# A nanobody against a bacterial antibiotic biosynthesis monooxygenase

The nanobody covered a surface of the target, a bacterial antibiotic biosynthesis monooxygenase, made up of an exposed strand edge, the loop leading into it and a neighboring helical patch. All structures here were computed rather than measured, so every effect on binding should be read as a prediction.

Target sequence: MAIRVGLLVTIEAKPTKGDEVASFLESAQKLVEQEPATVTWYAVRLGPTSFGIFDTFGDDEGRQAHLSGAVAEALGKAAPDLLAAPPEIRPVEVLATTTRR

Starting nanobody: QVQLVESGGGLVQAGGSLRLSCAASRYISSNKVMAWFRRAPGKEREFVAAIRWSDGTPYYADSVKGRFTISRDHAKNTVSLQMNSLRPEDTAVYYCAILGYYGFWLIIGDDDYWGQGTRVTVSA

Modelled complex:
Amino acid sequence: MAIRVGLLVTIEAKPTKGDEVASFLESAQKLVEQEPATVTWYAVRLGPTSFGIFDTFGDDEGRQAHLSGAVAEALGKAAPDLLAAPPEIRPVEVLATTTRR
Amino acid sequence: QVQLVESGGGLVQAGGSLRLSCAASRYISSNKVMAWFRRAPGKEREFVAAIRWSDGTPYYADSVKGRFTISRDHAKNTVSLQMNSLRPEDTAVYYCAILGYYGFWLIIGDDDYWGQGTRVTVSA
């Protein structure tokens, strides 16, 4: 599937919840693997309480399916307990990519 | 195109209050939020508060809950931020924004609008 669009997401955990957010993101991998339209997905730790996600899709429909999918729902349910602020989601166009195996 | 004009910034002593206002040049679609963000010297921009335009549901960063109150005047396309019990760490340039959202998640960089900012200084 050709990669065309993506999401850049930033997440800030509550001051004492950084490790819990990290564990949540690690466990979310299996939910993402059930999403046929999500081509790549990276969850990253930027600091003790700061995190990012970069994921990619073939088109806008696949991106919208992810936004309404199980990972987004689970994060939304966890947010009041774990996050210091609403996550920020930036839709992007993917201009280039490389993959080596 | 929508223009946003912030007002109400200034210098205030710790423990004091300020009220910020932001007026939009056009009506705001019901599927948007109006939000306040701030940038302190040497720090990244951070979320402060948002209000869903359709029903007035507010959202706050933990750092300001209980001290700041966001409100809207739907008819005047205006959002306000009442800032009480101000602390030196609240010193920042405060920006008004109109953003899309999904659930309580804020969409940045897609059909959004940002004001020029108003400076708030809280002295010890």

Residues are numbered sequentially along each chain, not by an antibody scheme. In the binder's CDR3 loop, Leu106 and Ile108 made backbone hydrogen bonds along the target's Pro87 to Ile89 segment, while Tyr102, Phe104 and Trp105 reached the helical patch. From the framework, Arg45 and Asp62 formed salt bridges with target Glu88 and Lys14, respectively. Each variant was built on, and compared with, the best design so far, called the template.

## Variant 1

Swapping Tyr102 to Phe, Leu106 to Tyr and Ile108 to Leu was predicted to diminish binding. Tyr106 gained a hydrogen bond to target Glu88 but lost the backbone bond to target Pro87, while Phe102 and Leu108 kept the old contacts. Poorer backbone pairing may have been the cost, although the swaps were not separated.

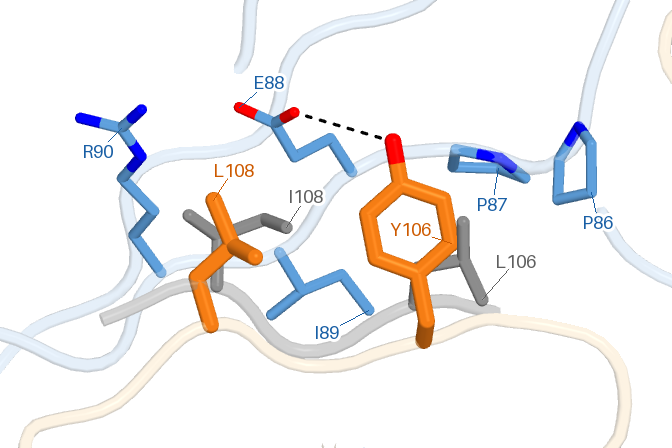
Leu106 to Tyr and Ile108 to Leu beside target Pro86 to Arg90, with old side chains gray, new ones orange and target residues blue. These views use one predicted model apiece and draw its polar contacts as dashes; the description keeps to bonds found in a majority of the models.

## Variant 2

With Trp105 to Leu and Ile107 to Asn, predicted binding was much weaker. Trp105 had rested against target Ala72, Leu75, Pro87 and Ile89, and Ile107 against target Pro91. The variant could not be placed reliably, so lost hydrophobic contact was only a plausible explanation.

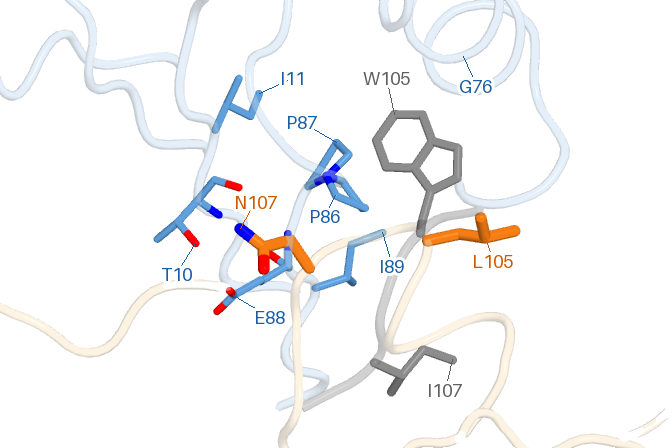
Trp105 to Leu and Ile107 to Asn, overlaid on the template's pose near target Gly76 and Pro86 to Ile89.

## Variant 3

The predicted effect of Phe104 to Asp with Ile108 to Pro was strongly negative, and no dependable complex emerged. Proline lacks an amide hydrogen and constrains the backbone, so it may have disrupted the pairing of position 108 with target Ile89. Removing the Phe104 ring was another possible cause.

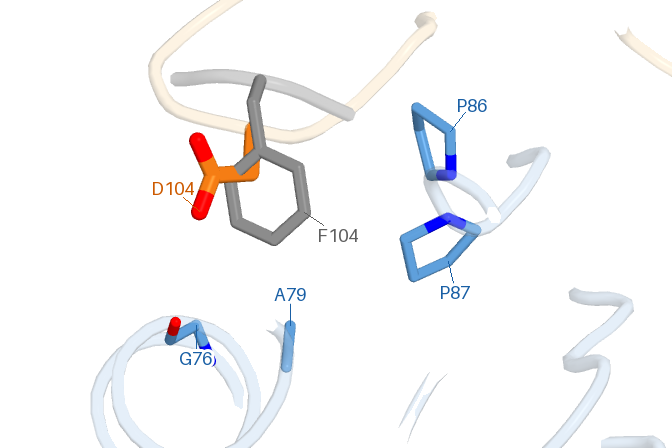
Phe104 to Asp, overlaid on the template's pose near target Gly76, Ala79, Pro86 and Pro87.

## Variant 4

Together, Tyr102 to Phe, Phe104 to Tyr and Leu106 to Asn were predicted to be highly deleterious. The modeled arrangement was too uncertain to interpret. Polar asparagine may have suited target Pro86 less well than leucine had, but no single swap could be blamed.

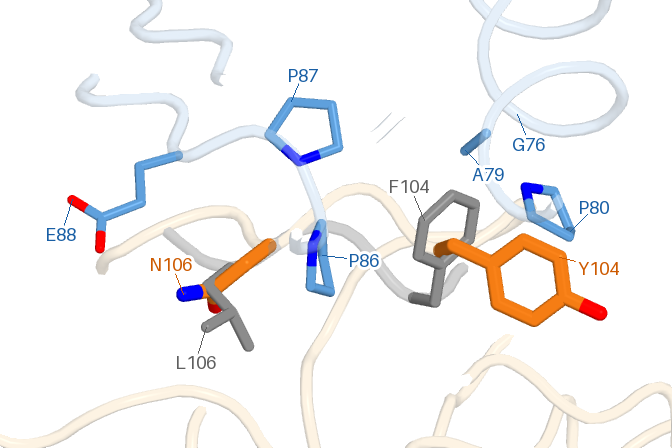
Phe104 to Tyr and Leu106 to Asn near target Gly76, Ala79 and Pro86 to Glu88.

## Variant 5

Phe104 to Asp alone was predicted to be neutral, and the template was retained. The ring had lain against target Gly76, Ala79, Pro86 and Pro87, whereas aspartate only grazed the prolines. Binder Ile107 gained contact with target Ile89. The ring thus appeared dispensable, which pointed to Pro108 as the likelier problem in variant 3.

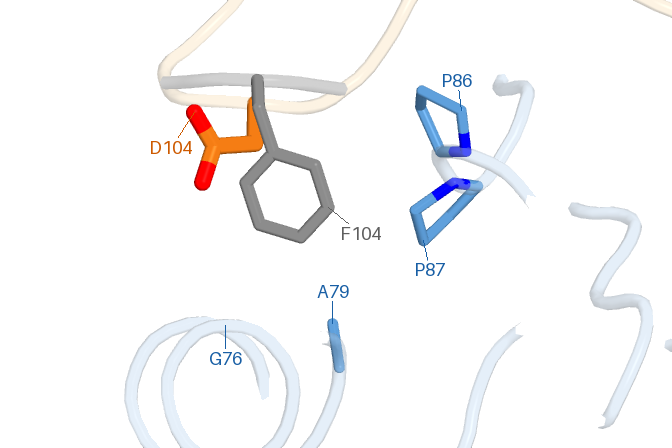
Phe104 to Asp beside target Gly76, Ala79, Pro86 and Pro87.

## Variant 6

Trp105 to Phe was predicted to boost binding, and this variant became the template. Phenylalanine met target Ala72, Leu75, Pro87 and Ile89, just as tryptophan had. The unchanged contacts did not explain the gain, though the smaller ring may have fitted more comfortably between helix and strand.

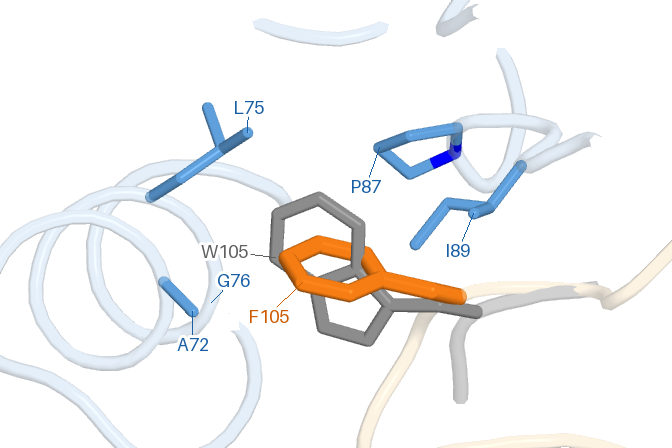
Trp105 to Phe among target Ala72, Leu75, Gly76, Pro87 and Ile89.

## Variant 7

A variant carrying Ile28 to Val, Lys32 to Arg and Asp112 to Ser was predicted to bind more tightly, and all three swaps were carried forward. None of these positions, the first two in CDR1 and the last in CDR3, touched the target consistently before or after. Elsewhere, binder Phe37 and Ile107 gained contact with target Glu88 and Ile89, respectively, while binder Ile108 and Asp110 lost contact with target Arg90 and Pro91. The benefit was presumably indirect.

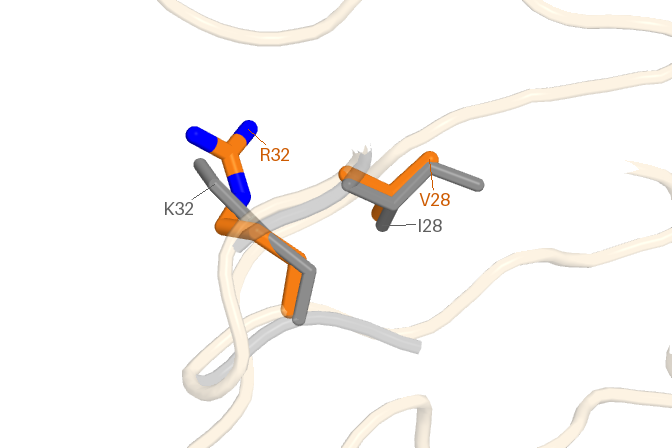
Ile28 to Val and Lys32 to Arg, with no target residue near enough to draw.

## Variant 8

Ile107 to Glu made predicted binding far weaker. Glutamate still lay against target Ile89 and Pro91, but binder Phe37 lost its contact with target Glu88. A carboxylate on this nonpolar surface probably had to shed water without finding a polar partner in return.

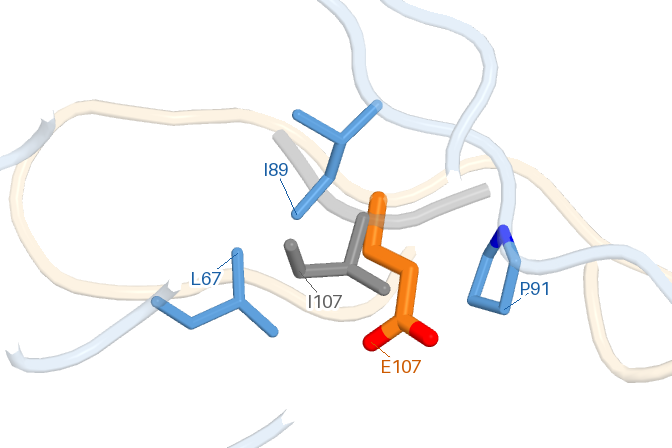
Ile107 to Glu near target Leu67, Ile89 and Pro91.

## Variant 9

Gly56 to Asp left predicted binding essentially unchanged and was not kept. Neither residue at this CDR2 position made lasting contact with the target.

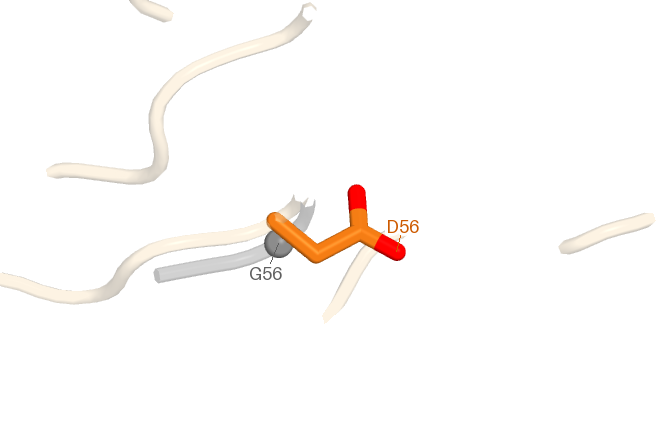
Gly56 to Asp, with no target residue close enough to show.

## Variant 10

Combining Phe105 to Asn, Leu106 to Ile and Ile108 to Pro was predicted to diminish binding sharply. No trustworthy placement was found. Asparagine in the hydrophobic site of Phe105 and proline opposite target Ile89 were both plausible liabilities, and Ile106 may also have contributed.

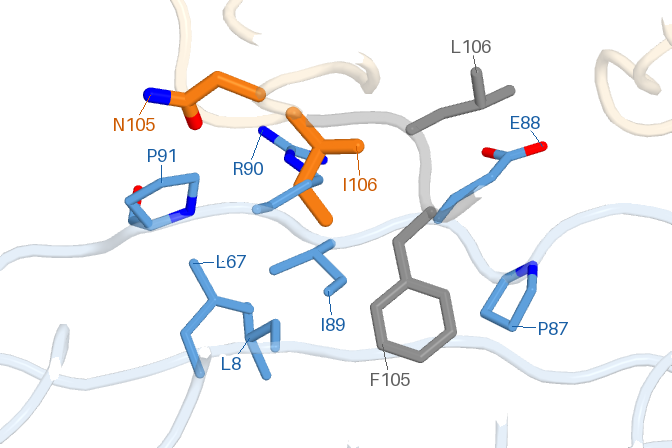
Phe105 to Asn and Leu106 to Ile, overlaid on the template's pose near target Leu67 and Pro87 to Pro91.

## Variant 11

With Phe105 to Ile and Leu106 to Ile, the nanobody was predicted to bind much more weakly. Ile106 preserved the backbone bonds, but Ile105 no longer reached target Ala72 and Leu75, and binder Phe104 and Ile107 also lost contacts. The shorter, branched side chain at 105 may have failed to bridge strand and helix, though neither swap was tried alone.

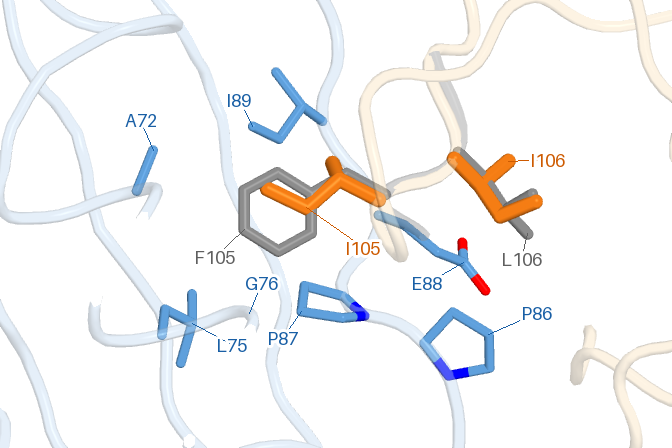
Phe105 to Ile and Leu106 to Ile beside target Ala72, Leu75 and Pro86 to Ile89.

## Variant 12

The joint predicted effect of Asn31 to Asp, Phe104 to Pro and Phe105 to Met was neutral, so the template stood. Position 31 stayed off the interface, and Pro104 touched only target Gly76. Met105 lost target Leu75 but retained Ala72, Pro87 and Ile89, suggesting that a long, flexible hydrophobic side chain could also span the site.

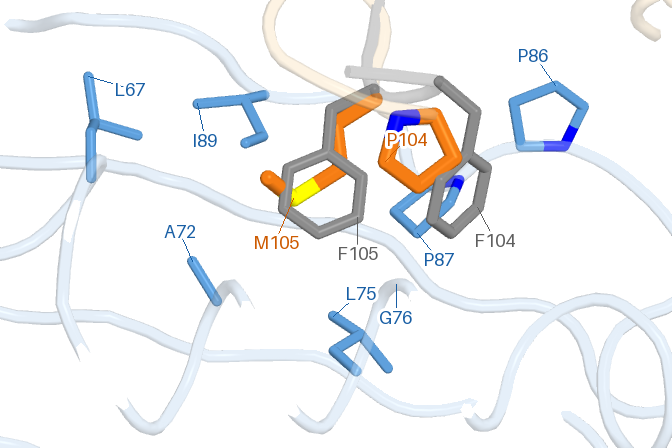
Phe104 to Pro and Phe105 to Met near target Ala72, Leu75, Gly76, Pro87 and Ile89.

## Variant 13

Leu106 to Met was predicted to be deleterious. The backbone bonds to target Pro87 and Ile89 survived, but the side chain left target Pro86 for Glu88. Leucine's nonpolar contact with the proline ring was probably worth more than its replacement.

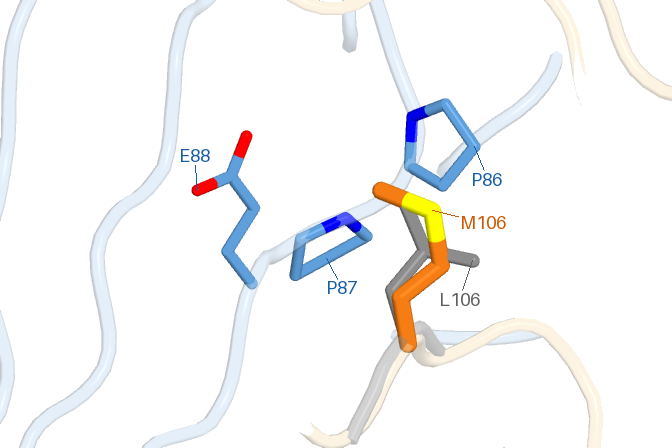
Leu106 to Met beside target Pro86, Pro87 and Glu88.

## Variant 14

Gly109 to Ile had a large negative predicted effect. Glycine had only brushed target Pro91, and isoleucine found no stable contact. Binder Asp62 and Ile107 also ceased to nestle against target Ala84 and Ile89, respectively. The loop may have needed glycine's small size or backbone freedom to sit in place.

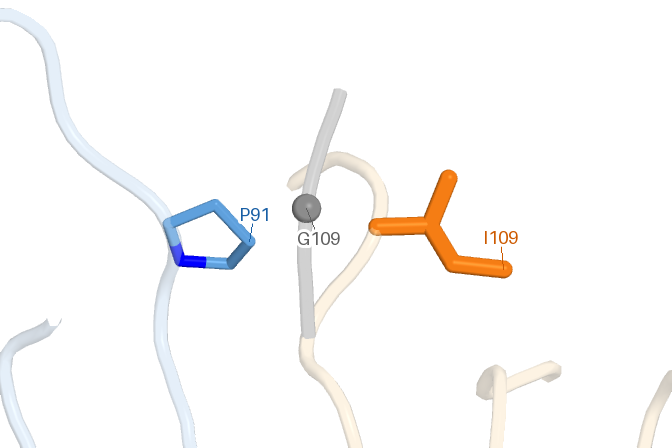
Gly109 to Ile near target Pro91.

## Variant 15

Tyr102 to Arg with Phe104 to Asp was predicted to be beneficial, and both swaps entered the template. Where tyrosine had leaned on target Leu67 and Ser68, arginine formed hydrogen bonds to target Gln64 and Ser68. Asp104 scarcely reached target Pro86, while binder Phe105 gained target Gly76. Because Asp104 alone had been neutral on an earlier template, arginine's fit to these polar helix residues was the likelier source of the gain.

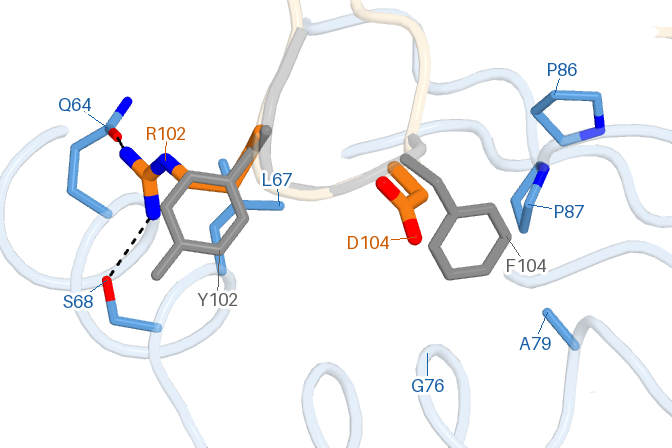
Tyr102 to Arg and Phe104 to Asp near target Gln64, Leu67, Ser68, Gly76 and Pro86.

## Variant 16

After Ile108 to Leu, predicted binding was about the same, and the swap was not adopted. Leucine kept the backbone bond to target Ile89 and the contact with target Glu88, and also reached target Arg90. This tolerance suggested that the loss in variant 1 had come from its other swaps.

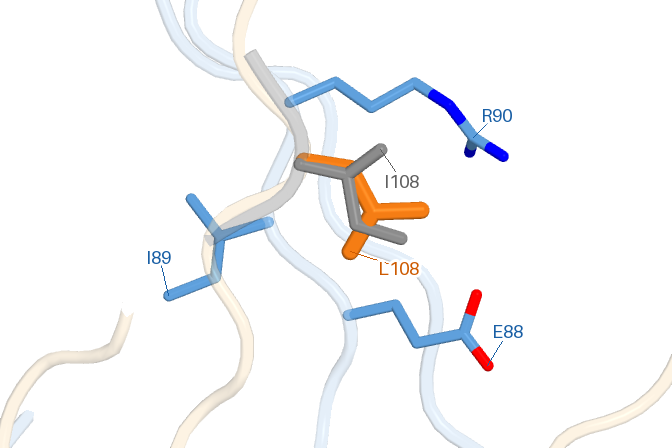
Ile108 to Leu beside target Glu88, Ile89 and Arg90.

## What the target wants from a binder

The best design was variant 15, predicted to bind far more tightly than the start, with a confidently modeled interface. It carried Ile28 to Val, Lys32 to Arg, Tyr102 to Arg, Phe104 to Asp, Trp105 to Phe and Asp112 to Ser.

Final nanobody: QVQLVESGGGLVQAGGSLRLSCAASRYVSSNRVMAWFRRAPGKEREFVAAIRWSDGTPYYADSVKGRFTISRDHAKNTVSLQMNSLRPEDTAVYYCAILGYRGDFLIIGDDSYWGQGTRVTVSA

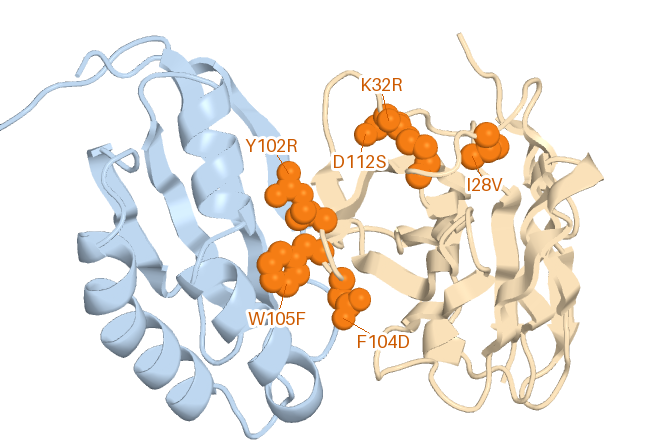
The final complex, with the target pale blue, the binder pale orange and side chains that differ from the start as orange spheres.

The predictions favored a CDR3 whose backbone paired with target Pro87 and Ile89 through positions 106 and 108, supported by framework Phe37, Phe47 and Asp62. Along this stretch they favored hydrophobic binder side chains: phenylalanine at 105 to bridge helix and strand, leucine at 106 against target Pro86, isoleucine at 107 over target Ile89 and Pro91, and isoleucine or leucine at 108. At 102, a long hydrogen-bond donor such as arginine appeared to suit target Gln64 and Ser68, while 104 needed no aromatic ring.

They disfavored methionine at 106, a negative charge at 107 and bulky isoleucine in place of Gly109. Combined swaps also argued, less directly, against proline at 108, other replacements for Leu106, and leucine, isoleucine or asparagine at 105.